The target is a Nif11 domain-containing protein from Synechococcales: MASDQFYLFAALASFSTEIQEKLRRVQTPEAILEIAAQHGYEITLEQLSYYADRLNGEHWIWVNKGEAWRKRFFAKERQLDLQSA

The starting design is a 94-residue minibinder: SDLEGLDEAVLEIIEEAVEAAKKGKKFKISKKQIKTIKKLSKKSKKALKKYAIRQLKKLDKYAEENGYEEAKGNLYYNNMKQFTLAALYVLEAQ

The site on the target is mostly helical. Leu8, Ala11, Leu12 and Phe15 form a hydrophobic patch, while Asp4, Tyr7, Tyr50, Tyr51, Arg54 and Asn56 offer charges and hydrogen bonds. The binder meets this surface with helices 3, 4 and 5. All structures and binding outcomes here are computed, not measured. Each trial alters the best design so far, called the parent.

## Trial 1: E92I

How does the E92I variant stack up against the parent? It comes out ahead in predicted binding. The binder's Glu92, on helix 5, lies against target Leu8, Leu12 and Tyr41 and hydrogen-bonds to the tyrosine. Ile92 gives up Tyr41 but keeps the leucines, which probably favor a hydrophobic neighbor over a charged one. The change is carried forward.

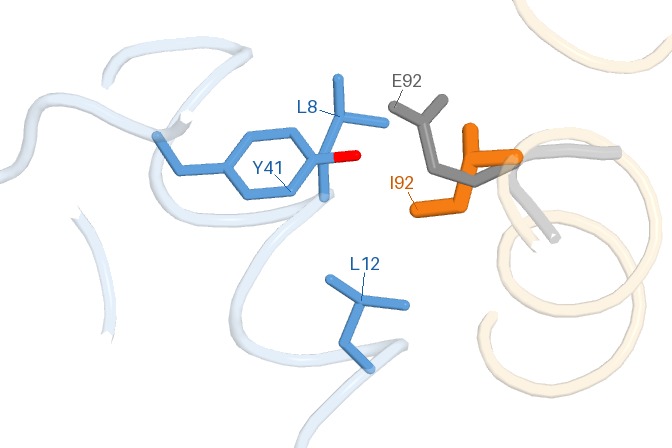
E92I beside target Leu8, Leu12 and Tyr41, with the old side chain gray, the new one orange and target residues blue. In every panel, a dashed line is a polar contact in that particular model; only those that persist from model to model count as bonds in the text.

## Trial 2: D60E, E64K, A86K

Do D60E, E64K and A86K bring stronger binding? No, predicted binding weakens sharply. In the parent, Asp60 touches target Tyr7, Tyr51 and Arg54, Glu64 hydrogen-bonds to target Tyr50, and Ala86 rests on target Phe15. The variant cannot be placed reliably on the target, so its contacts are unknown and no single change can be blamed.

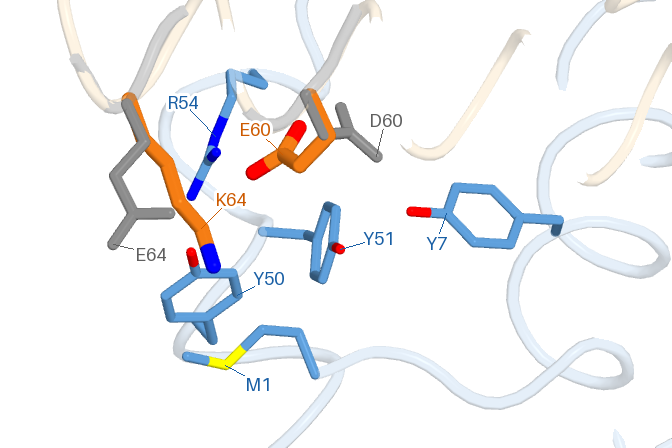
D60E and E64K, overlaid on the parent's pose, near target Tyr7, Tyr50, Tyr51 and Arg54.

## Trial 3: K57L, A63K, I92E

What do K57L, A63K and I92E do to binding? They are predicted to weaken it greatly, leaving the bound arrangement uncertain. Leu57 cannot make Lys57's salt bridge to target Asp4, Lys63 adds a positive charge near target Arg54, and Glu92 reverses the first trial's change. Any of these could contribute.

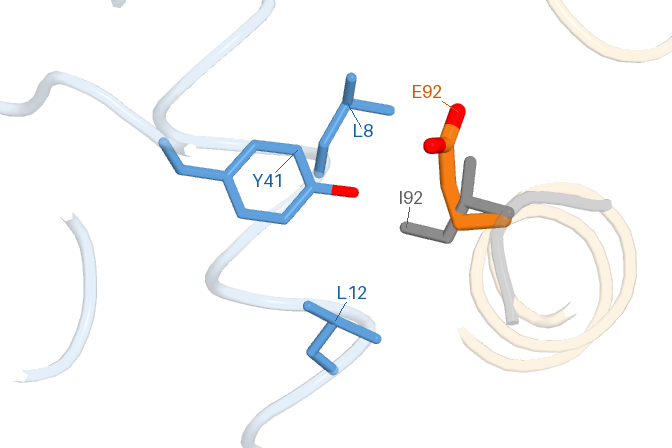
I92E, overlaid on the parent's pose, with target Leu8, Leu12 and Tyr41.

## Trial 4: A63K

What's the verdict on A63K alone? It is unfavorable, with far weaker predicted binding. The binder's Ala63, on helix 3, only grazes target Arg54, yet with lysine there no dependable complex emerges. A long, positive side chain may crowd or repel the arginine. A light contact does not always mean room to spare.

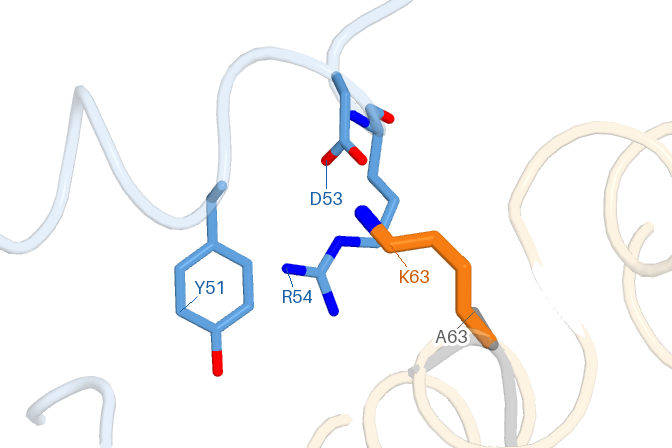
A63K, overlaid on the parent's pose, near target Tyr51, Asp53 and Arg54.

## Trial 5: Y51F, E64D

Do Y51F and E64D weaken or strengthen binding? They strengthen it greatly in the prediction. Binder residue 51 has no steady contact with the target before or after. Asp64, on helix 3, keeps the hydrogen bond to target Tyr50, now packs against it too, and gains a salt bridge to target Arg54. The shorter acid seems to place its charge better, though Phe51 may also help. Both changes are kept.

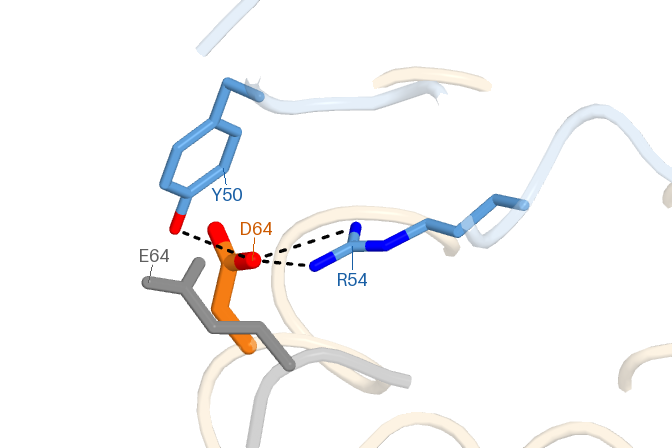
E64D with target Tyr50 and Arg54.

## Trial 6: G73D, L85K, I92D

How does a variant with G73D, L85K and I92D compare with the parent? It falls far behind in modelled binding. Binder residue 73 stays off the interface. Lys85 trades leucine's packing on target Ala10 for a hydrogen bond to Ser14, and Asp92 trades target Leu8 and Leu12 for one to Tyr41. The binder's Tyr89 also loses some packing. New hydrogen bonds apparently cannot repay the lost hydrophobic contact.

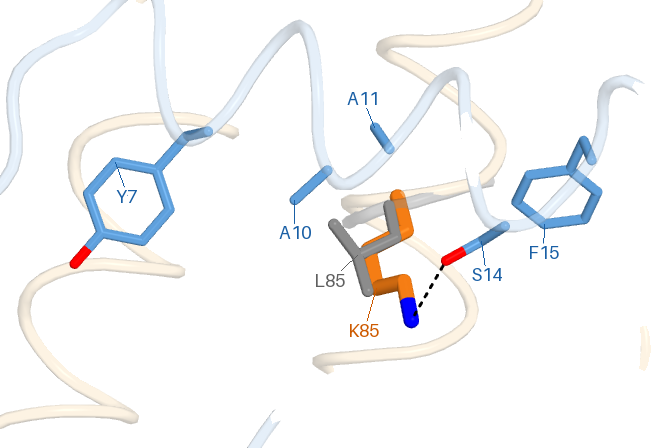
L85K among target Ala10, Ala11, Ser14 and Phe15.

## Trial 7: I53Q

Does I53Q improve on the parent's binding? No, computed binding is much weaker. The binder's Ile53, on helix 3, leans on target Asp4, whereas the glutamine variant has no trustworthy placement. That contact hardly explains so large a loss; perhaps isoleucine also supports the binder's own fold.

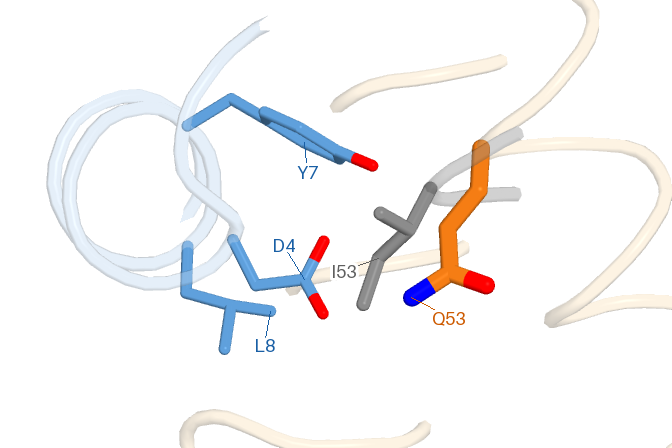
I53Q near target Asp4, Tyr7 and Leu8.

## Trial 8: L40G, Y89V, I92D

What happens to binding with L40G, Y89V and I92D? It is predicted to drop steeply. Binder residue 40, in a loop, makes no lasting target contact either way. The parent's Tyr89 spans target Ala11, Leu12, Phe15 and Ser16, but Val89 reaches only Ala11 and Phe15, and Asp92 merely brushes target Leu12 and Tyr41. Poorer coverage of the hydrophobic patch is a likely cause.

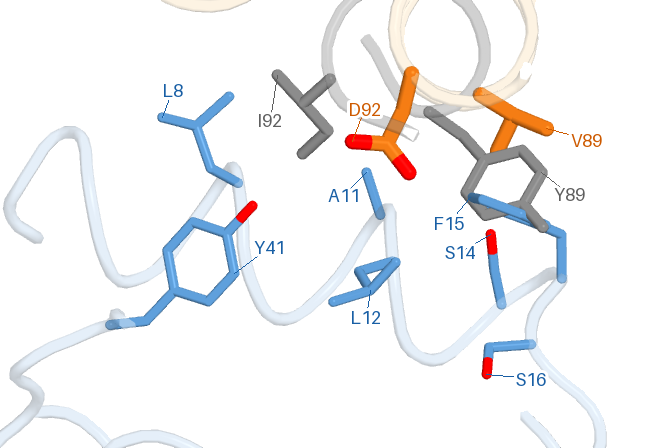
Y89V and I92D facing target Leu8, Ala11, Leu12, Phe15 and Tyr41.

## Trial 9: K57Q, A86V, Y89W

What's the verdict on K57Q, A86V and Y89W? Predicted binding shows no real change. Gln57 loses the salt bridge to target Asp4, Val86 stays on target Phe15, and Trp89 holds target Ala11, Leu12 and Phe15 but not Ser16. The binder's Leu85 gains contact with Phe15. Each change may be harmless, or gains may cancel losses. The parent stays.

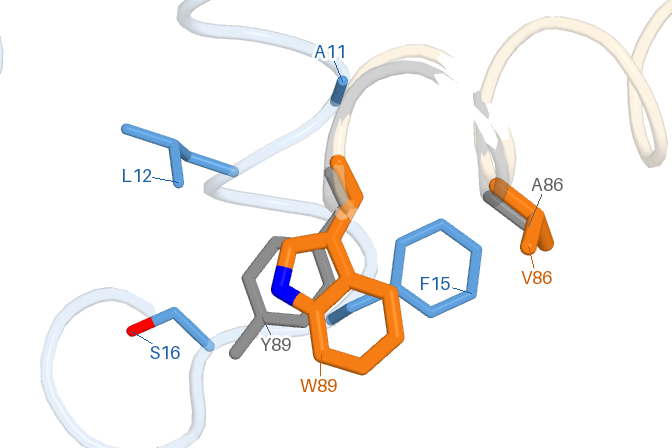
Y89W and A86V with target Ala11, Leu12, Phe15 and Ser16.

## Trial 10: D64G, Y68S, L88V

Do D64G, Y68S and L88V weaken or strengthen binding? They weaken modelled binding severely. Gly64 forfeits the bonds to target Tyr50 and Arg54. Ser68 hydrogen-bonds to target Asp53, where tyrosine reached Asp53, Arg54 and Asn56, and Val88 no longer touches target Tyr7. All three side chains shrink, and the cost may be shared among them.

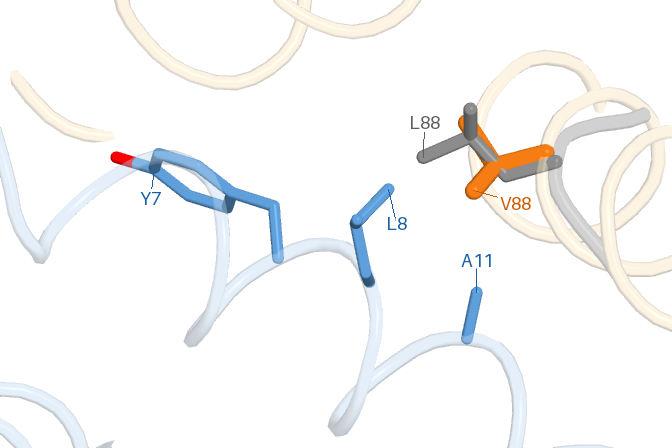
L88V beside target Tyr7, Leu8 and Ala11.

## Trial 11: K61E, L75A, T84A

Where do K61E, L75A and T84A leave the design relative to the parent? They put it ahead in predicted binding. None of these binder positions, on helices 3 and 5, touches the target steadily before or after, so contacts do not explain the gain. An effect on overall charge or helix packing is possible. All three changes pass into the new parent.

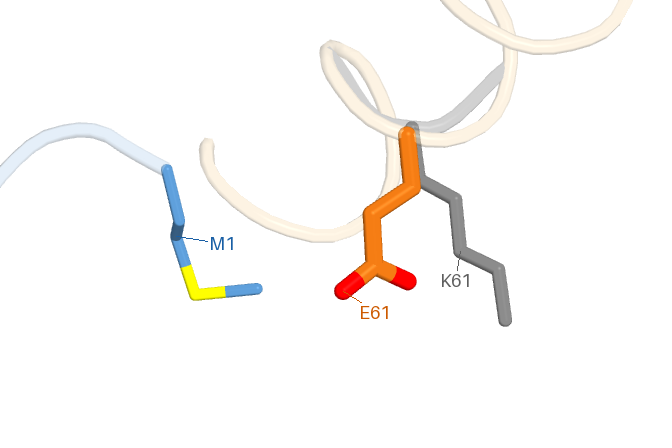
K61E with target Met1.

## Trial 12: Y68E, L85I

Do Y68E and L85I make binding stronger? No, it is expected to weaken. On helix 4, Glu68 gains a salt bridge to target Arg54, but loses tyrosine's hydrogen bond to target Asn56 and sits near the negative Asp53. Ile85 shifts from target Ala10 and Ala11 to Ala11 and Phe15. Repulsion may offset the new salt bridge, though the two changes cannot be separated.

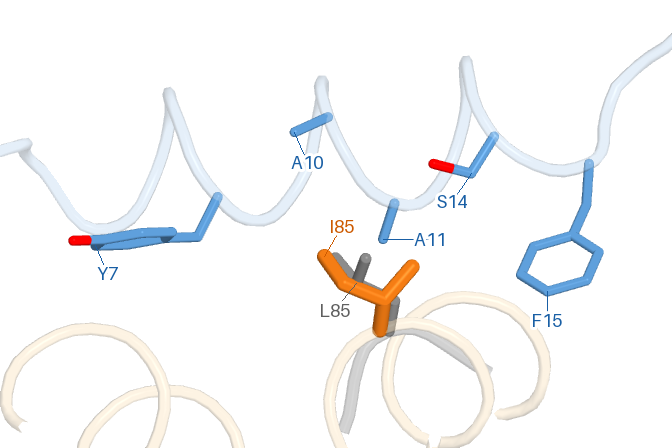
L85I among target Ala10, Ala11 and Phe15.

## Trial 13: D60W, A63K, Y89E

What effect do D60W, A63K and Y89E have? They greatly weaken predicted binding, and the binder's position becomes uncertain. Trp60 removes an acid that bonds to target Tyr7 and Arg54, while Glu89 puts a charge where a ring covered the hydrophobic patch. Since A63K was very damaging alone, this trial says little about the other two changes.

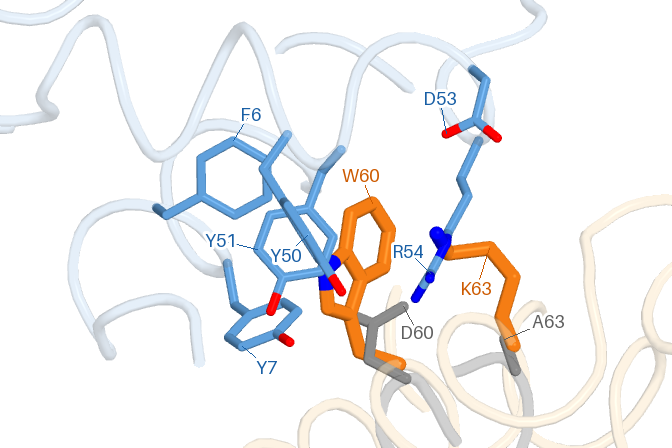
D60W and A63K, overlaid on the parent's pose, near target Tyr7, Tyr51 and Arg54.

## Trial 14: L88F

What's the binding verdict on L88F? The prediction is strongly unfavorable. The binder's Leu88, on helix 5, nestles among target Tyr7, Leu8 and Ala11, and with phenylalanine no convincing complex forms. Both side chains are hydrophobic, so the trouble is probably the size and shape of the rigid ring.

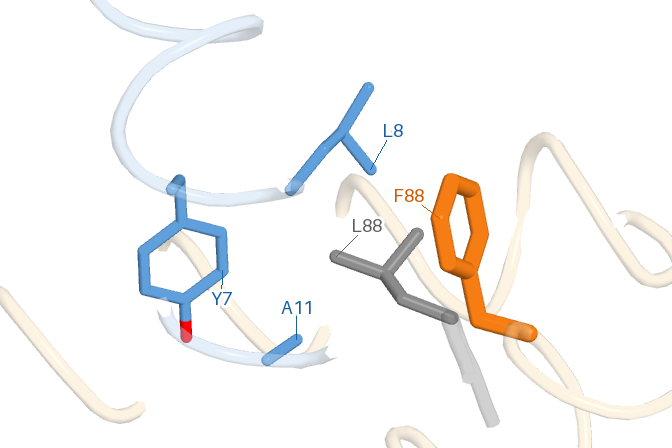
L88F with target Tyr7, Leu8 and Ala11.

## Trial 15: K57E, D64F, K81Y

Is binding weaker or stronger with K57E, D64F and K81Y? It is computed to be far weaker. Glu57 exchanges the salt bridge to target Asp4 for a hydrogen bond to Ser3. Phe64 loses the bonds to target Tyr50 and Arg54, and Tyr81 loses lysine's hydrogen bond to that arginine's backbone. Together these losses suggest that the polar pairings matter.

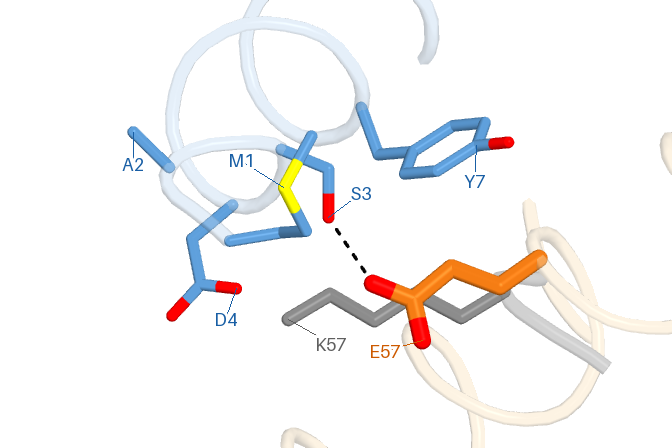
K57E near target Ser3, Asp4 and Tyr7.

## Trial 16: L56Q

How does L56Q measure up to the parent? It trails badly in predicted binding. The binder's Leu56, on helix 3, presses against target Tyr7, while the glutamine variant settles into no clear position. Glutamine is similar in size but polar, which suggests that this spot needs a hydrophobic side chain.

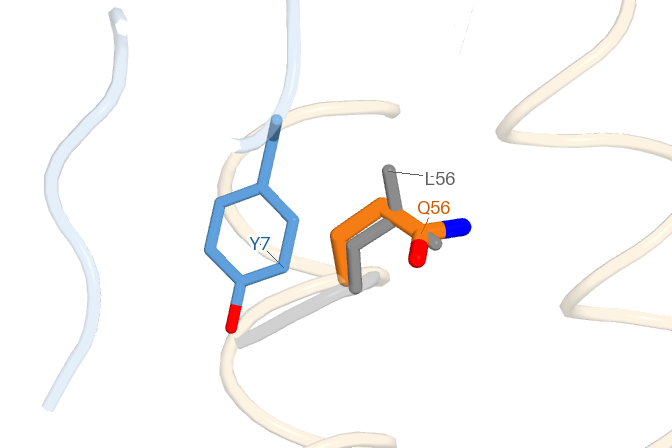
L56Q, overlaid on the parent's pose, beside target Tyr7.

## Trial 17: A86L

Does A86L bring about stronger binding? No, predicted binding roughly matches the parent's. Leu86 rests on target Phe15 just as alanine does and reaches nothing new. This helix 5 position seems to accept extra hydrophobic bulk without rewarding it, and Ala86 stays.

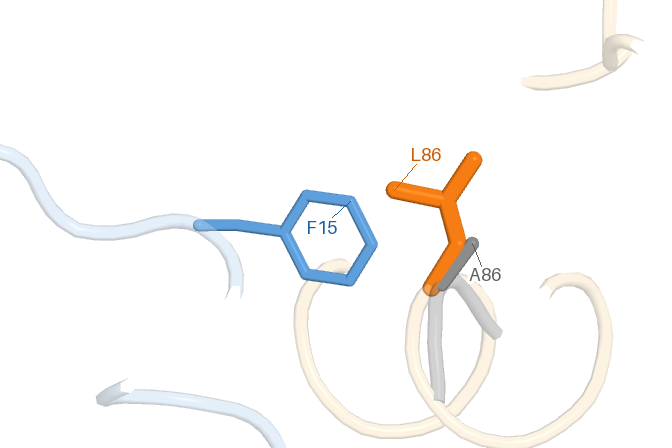
A86L next to target Phe15.

## Trial 18: K38A, Y89L

What do K38A and Y89L do to binding? They sharply reduce its predicted strength. Binder residue 38, on helix 2, has no steady target contact in either form. Leu89 keeps target Phe15 but lets go of Ala11, Leu12 and Ser16, and the binder's Lys81, Leu85 and Ala86 lose contacts too. The missing ring is the likelier cause, though K38A is not ruled out.

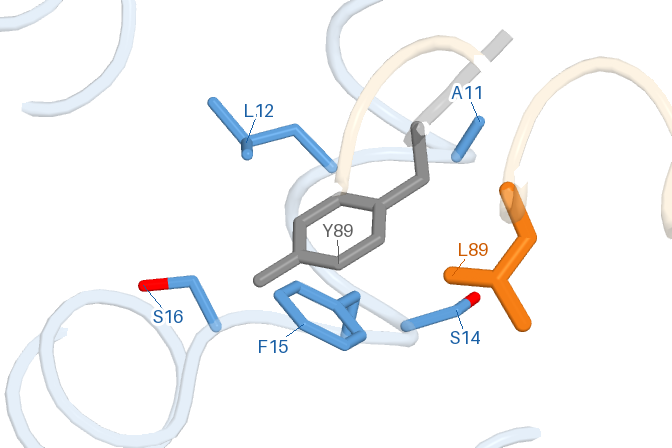
Y89L facing target Ala11, Leu12, Phe15 and Ser16.

## Trial 19: L88Y

What's the verdict on L88Y? It is unfavorable, with much weaker modelled binding. Leucine's fit against target Tyr7, Leu8 and Ala11 gives way to an uncertain complex. Tyrosine behaves as phenylalanine did, supporting the inference that binder position 88 lacks room for an aromatic ring.

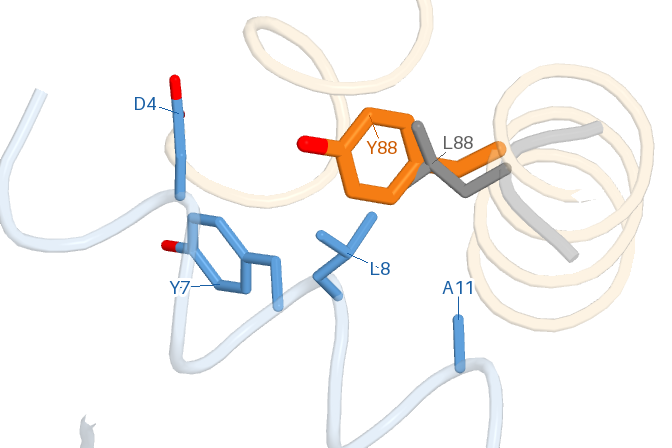
L88Y near target Asp4, Tyr7, Leu8 and Ala11.

## What the predictions favor

The best design is the one from trial 11. It carries Y51F, K61E, E64D, L75A, T84A and E92I, has a confidently modelled interface, and is predicted to bind far better than the starting design.

Its sequence is: SDLEGLDEAVLEIIEEAVEAAKKGKKFKISKKQIKTIKKLSKKSKKALKKFAIRQLKKLDEYADENGYEEAKGNAYYNNMKQFALAALYVLIAQ

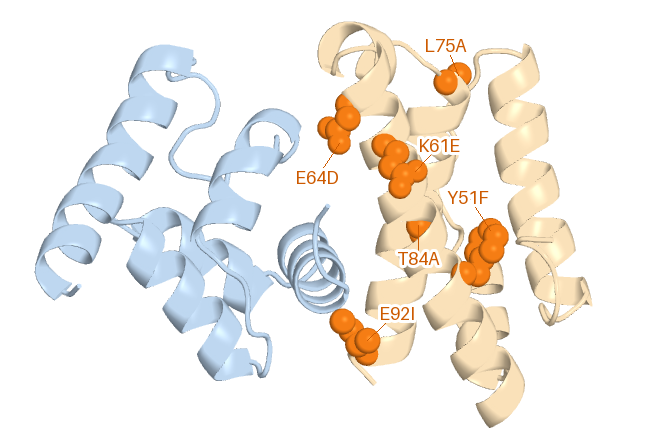
The final complex, with the target pale blue, the binder pale orange and side chains that differ from the start as orange spheres.

Over the target's hydrophobic patch, the predictions favor a largely nonpolar face on binder helix 5: leucine at 85 and 88, a large aromatic at 89 and isoleucine at 92. Position 86 accepts alanine or leucine. On helix 3, they favor Ile53 and Leu56 over glutamine.

On the polar side, they favor short acids at binder positions 60 and 64, which share target Arg54 and hydrogen-bond to target Tyr7 and Tyr50, respectively. The binder's Lys57, Tyr68 and Lys81 extend this network to target Asp4, Asn56 and the Arg54 backbone. These preferences, like those at 85 and 89, rest on combined changes and are less certain.

The clearest things to avoid are an aromatic ring at 88, lysine at 63 and glutamine at 53 or 56, each predicted to be very costly alone. Charges facing the hydrophobic patch and smaller side chains at 89 also appear unfavorable.